Client: The target is an HD/PDEase domain-containing protein from Candidatus Magasanikbacteria.

Target sequence: MTFTRIQNVRALISQAETILMGSHDPLHDHRHAERVADYAVAIATELNITKASHIDALRLSAWWHDISRVMTEKPSFLLMPFIDDTLSAVILAWTALKSGKWNRTVWLASRLILAKSVGTGKLFARMFLTKRMRLLLDILQDADTVDTLASERTRIIRELVESSRAYHYAYRVMVWWFVSTAFLEVKTNAAKAQLMIVLQEFMVWVHQEKIMKWHTDRYGQEWIDYVHARLLFIMTQLERDLAFVRIHTVS

Starting nanobody: EVQLVESGGGLVKPGGSLRLSCAASGFTFSTYDMFWFRQAPGKEREFVSGINIDGLYVYADSVKGRFTISRDNAKNSLYLQMNSLRAEDTAVYYCVTDRFDGPFRPIYWGQGTLVTVSS

Here is the predicted structure of the unmutated complex.
């Protein structure tokens, strides 16, 4: 039973990888899914989640959470934030049922992807989550947030900005969103440690002469200096939060 | 209209101290993050320090331990206490606030106050 469950989950992950390798969206492809899965498992491990079915559900949900972006024609960018996770959850559940790979781990992964939804259905999608399921959801959301500034992703974003005026303006809006809202706020303490590592790497990257000039030429020195200062606030708060946790958990 | 007026700059010897002030008007001071930036002759502007509405503060590595940022919301004022001043601290210092409540909102800068550290 456990061996068959593990084989079915591995098969579904391999299937998602193959599908996502065909993605035309370089920000939401197999590399993104892999990084989110790895972050989610690392966070779960740090939180002492050892139940194999829960770890498998996190991996499976990470690999399938963006599957709808490959399997649908280009839906409106306006609508994708509201339907993306719901459609991905349905596609996973249907794929597993049709291939005879449905099990409780697949149900849990589908439920986590569905509960990740944004927009007006958010409250409904999250009704009746157990404390354990809510923790797994927080881990999945935190992992996705941590990937936002991963070095692989930021290089891809720069290439997109160079290719299109639409991405040029979208980058300014995205950066404002990251530094001006709670978007980069993660829920779990293990994720705060991971986010600090990713932000430190991002700051090293931004201060490379070529990259600083790239930002300054496109967006102006005043804008990038201010964004940098806002990121320093985020990093300083993370450092304080991590120091507080160490004091109150070690004693 | 938003106004930021810096004061307290001047000439000081290395190792000395200065206290910069910024008087703010034309907006609800307590609801905006405040920053100090500086620009040395022939160099790009650089971040010095920031303080948010919750009192969290950050410093550039070059000034950490020597400079202290503070704000007084009752007086609509931002301060920068600068101790152990060095020649490389010579710059025009700017008080900065933003209404970072939209991706295209303007950033407001003061006129600047000159700090010269020279023997």
């Amino acid at each position: 039973m456990t061996f068959t469950r593990i084989q079915n989950v591995r098969a579904l992950i391999s299937q998602a990888e193959t599908i996502l390798m065909g993605s035309h969206d370089p920000l939401h492809d197999h590399r993104h899914a892999e990084r989110v899965a790895d972050y989610a498992v690392a966070i779960a491990t740090e939180l002492n989640i050892t139940k194999a079915s829960h770890i498998d559900a996190l991996r499976l949900s990470a690999w399938w959470h963006d599957i709808s972006r490959v399997m649908t024609e280009k839906p409106s960018f306006l609508l994708m934030p509201f339907i993306d996770d719901t459609l991905s959850a349905v596609i996973l559940a249907w794929t597993a049922l049709k291939s005879g790979k449905w099990n409780r781990t697949v149900w849990l992964a589908s439920r986590l992807i569905l509960a990740k939804s944004v927009g007006t259905g958010k409250l409904f999608a999250r009704m009746f989550l157990t404390k354990r399921m809510r923790l797994l959801l927080d881990i999945l959301q935190d992992a996705d947030t941590v990937d936002t500034l991963a070095s692989e992703r930021t290089r891809i974003i720069r290439e997109l900005v160079e290719s299109s005026r639409a991405y040029h303006y979208a980058y300014r809006v995205m950066v404002w969103w990251f530094v001006s809202t709670a978007f980069l706020e993660v829920k779990t303490n293990a994720a705060k440690a991971q986010l600090m590592i990713v932000l430190q790497e991002f700051m090293v990257w931004v201060h490379q002469e070529k990259i600083m000039k790239w930002h300054t030429d496109r967006y102006g020195q005043e804008w990038i200096d201010y964004v940098h200062a806002r990121l320093l606030f985020i990093m300083t708060q993370l450092e304080r939060d991590l120091a507080f946790v160490r004091i109150h958990t070690v004693s | 209209e938003v106004q930021l007026v810096e004061s307290g700059g001047g000439l000081v010897k290395p190792g000395g101290s200065l206290r910069l002030s910024c008087a703010a008007s034309g907006f609800t001071f307590s609801t905006y993050d405040m920053f100090w930036f500086r620009q040395a002759p022939g160099k790009e502007r650089e971040f010095v320090s920031g303080i948010n509405i919750d009192g969290l503060y950050v410093y550039a590595d070059s000034v950490k331990g020597r400079f202290t940022i503070s704000r007084d919301n009752a007086k609509n004022s931002l301060y920068l206490q600068m101790n152990s001043l060095r020649a490389e601290d010579t710059a025009v210092y700017y008080c900065v606030t933003d209404r970072f409540d939209g991706p295209f909102r303007p950033i407001y800068w003061g006129q600047g106050t000159l700090v010269t550290v020279s023997s």

Consultant: Every structure and binding outcome here is a computed prediction, with nothing measured.

Client: Numbering sequentially along each chain, if I introduce N52→D and F100→R into the binder, does binding go down?

Consultant: Yes, predicted binding drops, so the start remains the incumbent. In CDR2, N52 rests against target F233. In CDR3, F100 touches target W176, V179, S180 and R230. The candidate has no reliable placement. Charges may suit these partly hydrophobic surfaces poorly, but neither substitution can be blamed individually.

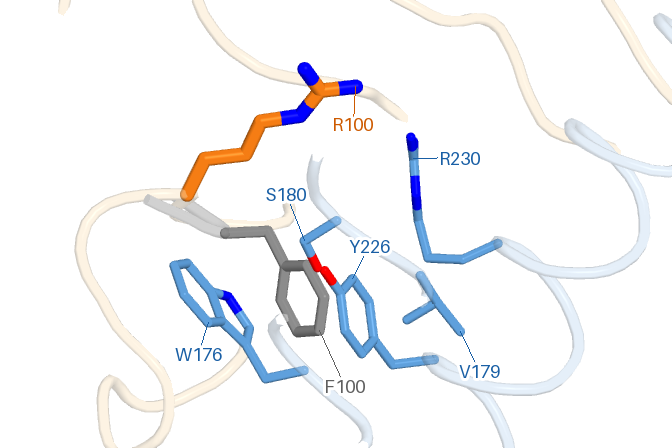
F100→R, with the old side chain gray, the new one orange, and target W176, V179, S180, Y226 and R230 blue. Here and below, any dashes link polar atoms that lie close in one sampled model; the description keeps to bonds found in a majority of the models.

Client: Is F35→L with G50→S an upgrade?

Consultant: No, a large predicted downgrade, with no dependable binding geometry. In CDR1, F35 packs against target Y226, A229 and F233, while G50 in CDR2 just grazes F233. Leucine may cover less of this patch, and serine may crowd it.

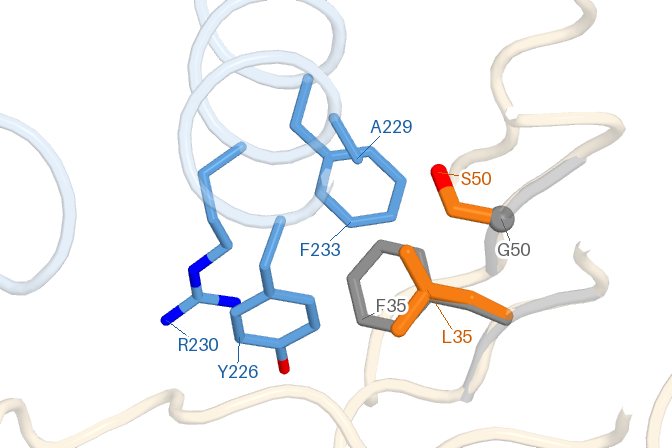
F35→L and G50→S overlaid on the incumbent's pose, with target Y226, A229, R230 and F233.

Client: Is complex formation favoured or disfavoured by D33→T?

Consultant: Strongly disfavoured in the prediction. D33 in CDR1 forms a salt bridge with target R230 and touches target F233. The candidate's placement is uncertain, but neutral threonine cannot supply that charge pairing, which probably explains the loss.

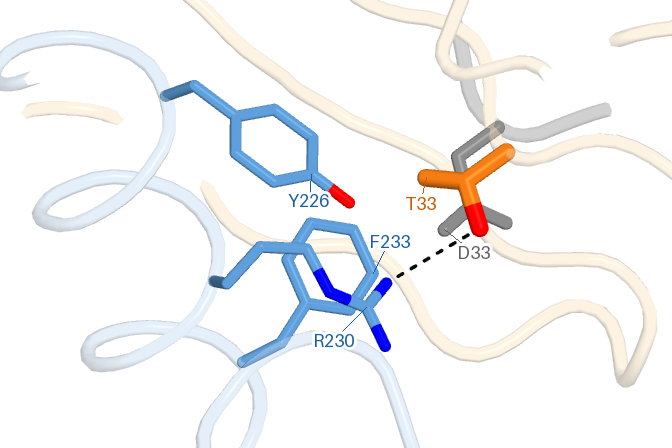
D33→T beside target Y226, R230 and F233.

Client: What is the expected outcome of L56→Y with V58→Q, relative to the incumbent?

Consultant: Likely much impaired. In CDR2, L56 lies against target F233 and R240, and V58 against target L232, F233 and T236. No trustworthy arrangement emerges for the pair. A bulky ring and a polar amide may fit poorly where compact hydrocarbon side chains sit.

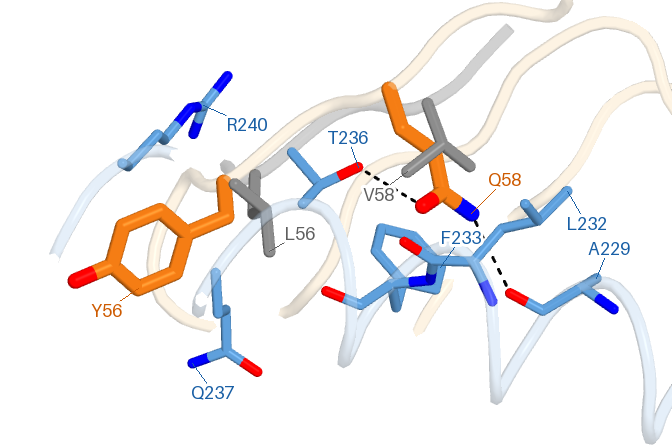
L56→Y and V58→Q near target L232, F233, T236 and R240.

Client: Any binding benefit from P103→V?

Consultant: None, it's a predicted liability. P103 in CDR3 nestles against target V173 and W176, and its backbone hydrogen-bonds to target R172. Valine's contacts are unresolved. Since it is also hydrophobic, proline's shape or backbone restraint may be what matters.

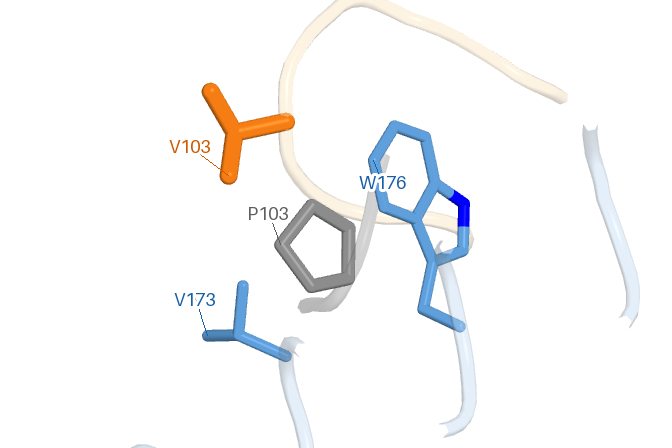
P103→V overlaid on the incumbent's pose, with target V173 and W176.

Client: Does L56→E give the target a stronger partner than the incumbent?

Consultant: No, a far weaker one is predicted, without a settled pose. Glutamate puts a charge where leucine covers target F233. Any attraction to target R240 apparently fails to compensate.

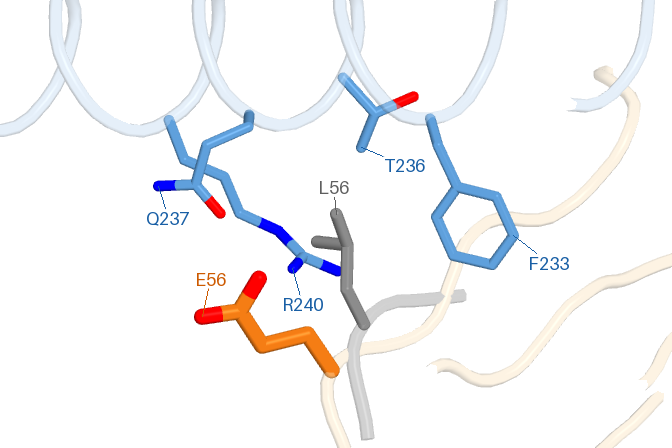
L56→E beside target F233, T236, Q237 and R240.

Client: So if I introduce I107→L, does binding go down?

Consultant: No, predicted binding rises sharply, and this candidate becomes the incumbent. In CDR3, isoleucine touches target Y226, whereas leucine reaches target E222 as well. Binder F104 gains a backbone hydrogen bond to target R172 and binder P106 meets target Y226, though binder F100 stops packing against target S180 and R230. Moving the side chain's branch away from the backbone may let the loop settle better.

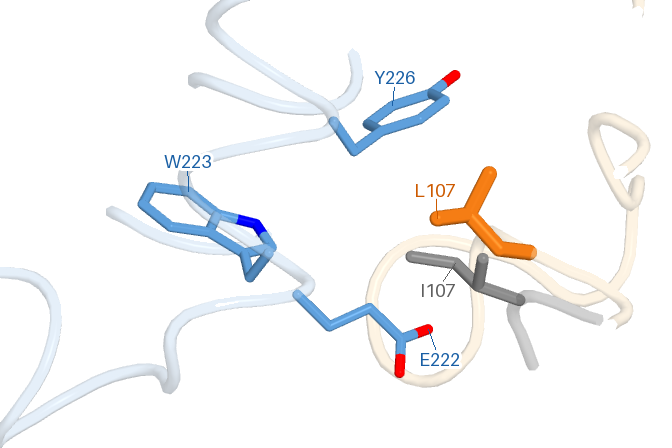
I107→L beside target E222, W223 and Y226.

Client: Is I51→R with L56→K an upgrade?

Consultant: No, a steep predicted downgrade, with no clear placement. In CDR2, I51 only brushes target F233, while L56 now contacts target F233, T236, Q237 and R240. Lysine could spoil that packing and repel R240, although its effect can't be separated from that of I51→R.

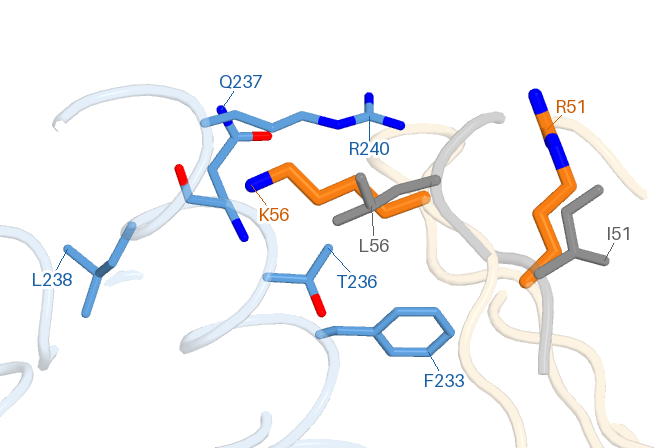
I51→R and L56→K overlaid on the incumbent's pose, near target F233, T236, Q237 and R240.

Client: Is complex formation favoured or disfavoured by I51→V with Y57→A?

Consultant: Favoured, as modelled, and both CDR2 substitutions carry forward. Valine skims target F233 just as isoleucine does. Y57 has no consistent contact, and alanine scarcely reaches target T236. Binder D33 picks up packing against target F233 relative to the incumbent, but these small changes don't clearly explain the gain.

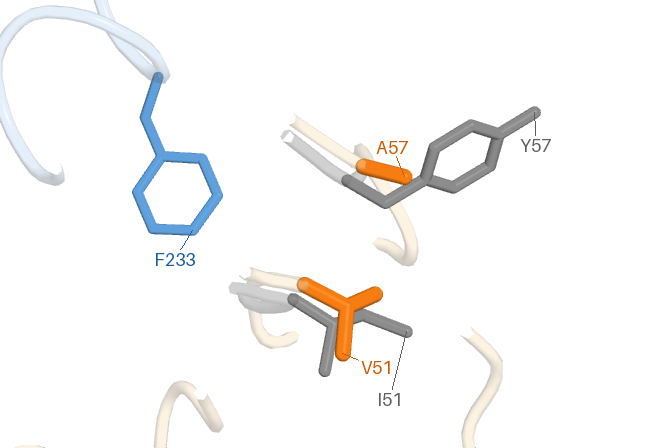
I51→V and Y57→A with target F233.

Client: What binding outcome is expected from G50→S alone?

Consultant: Likely much worse than the incumbent. Serine presses against target F233, which glycine only grazes, and binder L56 loses target Q237. An added contact need not help: glycine's lack of a side chain may leave room for the target's ring.

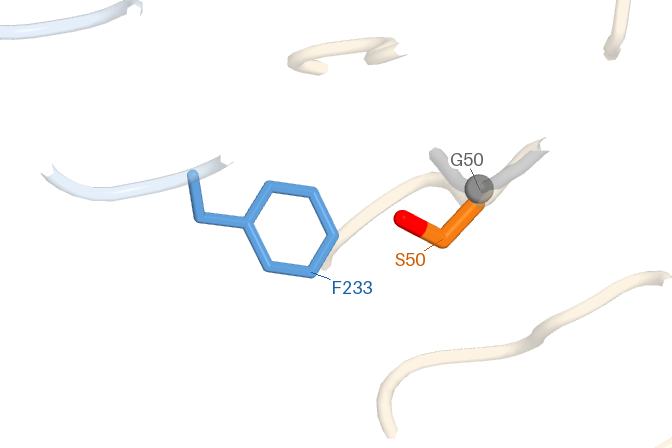
G50→S beside target F233.

Client: Any binding benefit from L56→Y with L107→V?

Consultant: None, the pair is a major predicted liability and can't be reliably positioned. L56 covers the patch around target F233, while L107 packs against target E222 and Y226, with a backbone hydrogen bond to E222. Tyrosine may be too bulky and valine too short, but neither is tested alone.

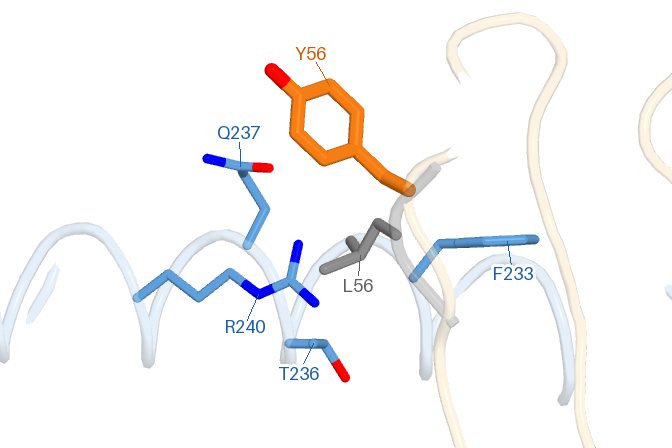
L56→Y beside target F233, T236, Q237 and R240.

Client: Could you check whether V58→G gives the target a stronger partner?

Consultant: It gives a much weaker one, by prediction. Valine packs against target L232, F233 and T236, whereas glycine hardly reaches the last two. Among other losses, binder L56 comes off target F233. A salt bridge appears between binder K64 and target E239, but seemingly can't replace the hydrophobic packing.

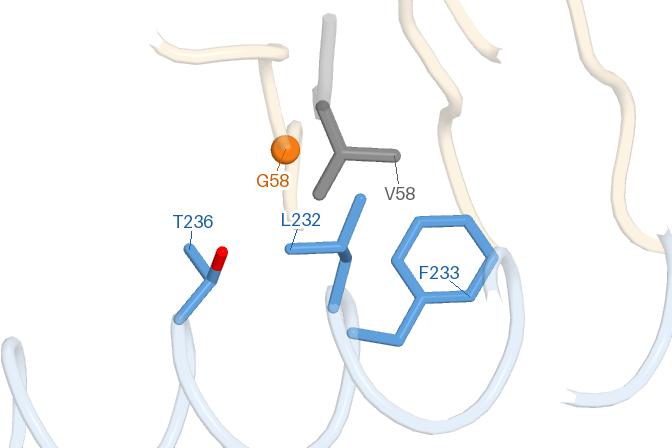
V58→G beside target L232, F233 and T236.

Client: If I introduce F35→I and G102→A, does binding go down?

Consultant: Yes, predicted binding falls steeply, and the geometry becomes uncertain. F35 sits against target A229 and F233, while G102 in CDR3 brushes target W176. Losing the aromatic ring is a plausible cause, but alanine could also restrict the loop.

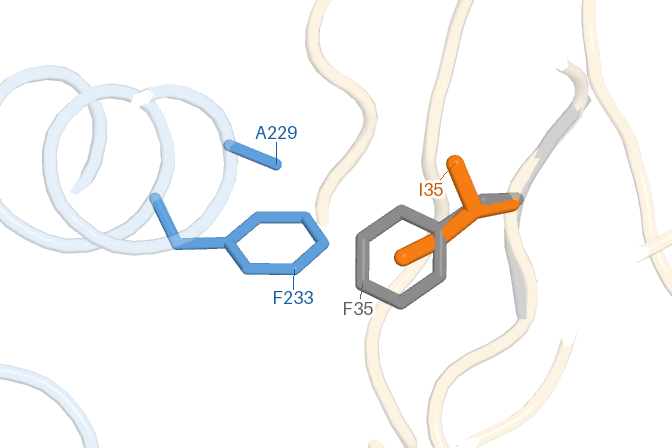
F35→I overlaid on the incumbent's pose, with target A229 and F233.

Client: Is V51→I with P103→F an upgrade?

Consultant: No, a predicted downgrade. Binder position 51 grazes target F233 either way. Proline contacts target R172, V173 and W176, whereas phenylalanine finds no lasting contact, and binder F104 loses its packing against R172. That suggests a disturbed loop, though the reversal at 51 may contribute.

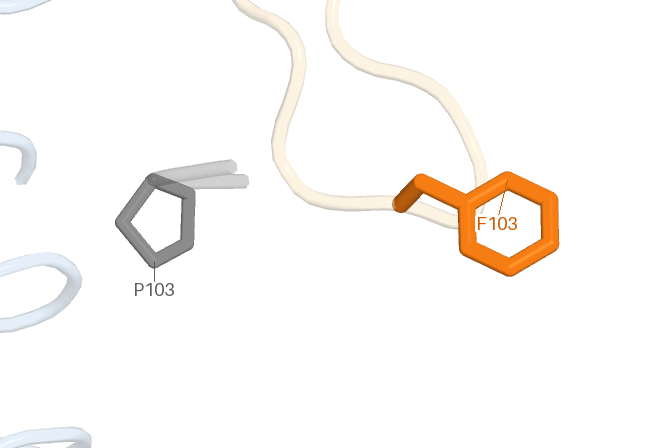
P103→F, with the incumbent overlaid on the candidate's pose.

Client: Is complex formation favoured or disfavoured by P103→D?

Consultant: Heavily disfavoured, as computed. Aspartate keeps neither proline's packing nor its backbone hydrogen bond to target R172, and binder L107 loses its hydrogen bond to target E222. Binder F100 and F104 gain contacts with target W176 and V173 respectively, apparently too little to make up for proline's fit.

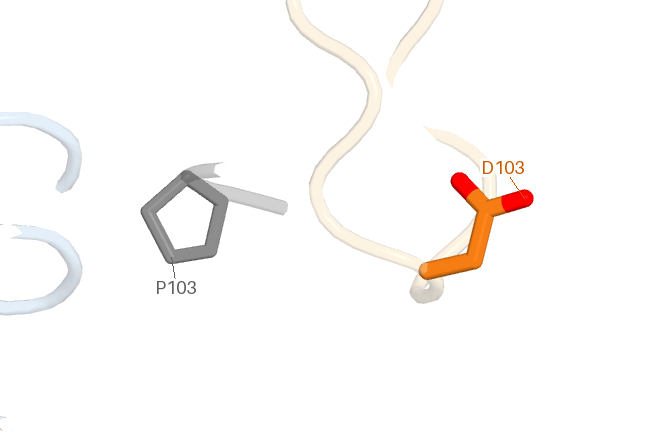
P103→D, with the incumbent overlaid on the candidate's pose.

Client: What is the expected outcome of Y59→P, D101→G and L107→F together?

Consultant: Likely improved, and all three enter the incumbent. F107 keeps leucine's contacts with target E222 and Y226, including the backbone hydrogen bond, and adds target D225. In CDR2, Y59→P gives up a faint contact with target L232, while position 101 in CDR3 has no steady contact before or after. Binder F104 gains target V173, but binder D98 loses a hydrogen bond to target Y226 and binder P103 its packing against target R172. The broader ring may help, though no candidate isolates it.

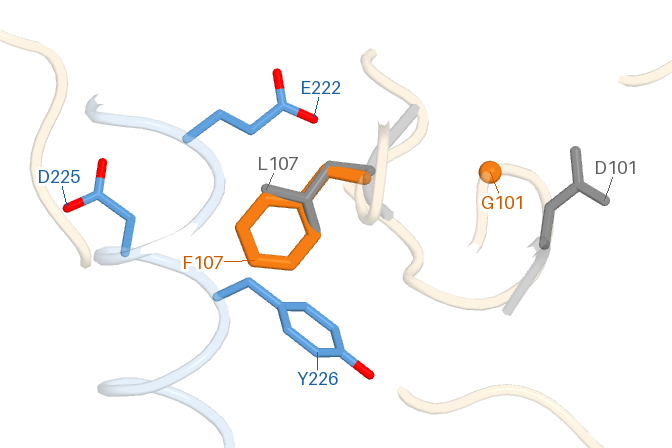
L107→F and D101→G with target E222, D225 and Y226.

Client: Which design is best overall?

Consultant: The one carrying I51→V, Y57→A, Y59→P, D101→G and I107→F. It is predicted to bind far better than the start, with a confidently modelled interface.

Final sequence: EVQLVESGGGLVKPGGSLRLSCAASGFTFSTYDMFWFRQAPGKEREFVSGVNIDGLAVPADSVKGRFTISRDNAKNSLYLQMNSLRAEDTAVYYCVTDRFGGPFRPFYWGQGTLVTVSS

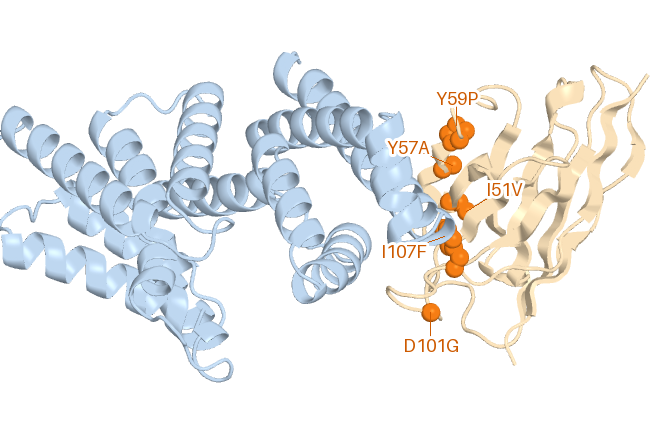
The whole final complex, with the target pale blue, the binder pale orange and side chains differing from the start as orange spheres.

Client: What does this target want from a binder?

Consultant: The predictions favour close hydrophobic packing on its helices, especially around target F233. On the binder, that means leucine at 56, valine at 58, glycine leaving room at 50 and probably an aromatic ring at 35. They also favour aspartate at 33, which joins binder D98 in pairing with target R230.

In CDR3, they favour proline at 103 beside F104, together covering target Y169, R172, V173 and W176. At binder position 107, facing target E222 and Y226, leucine outperforms isoleucine, and phenylalanine features in the best combination. Framework residues F37, F47 and W109 also contact the target, though no candidate varies them.

The predictions argue against charge at binder position 56, removing the side chain at 58, adding one at 50, losing the acid at 33 or replacing the proline at 103.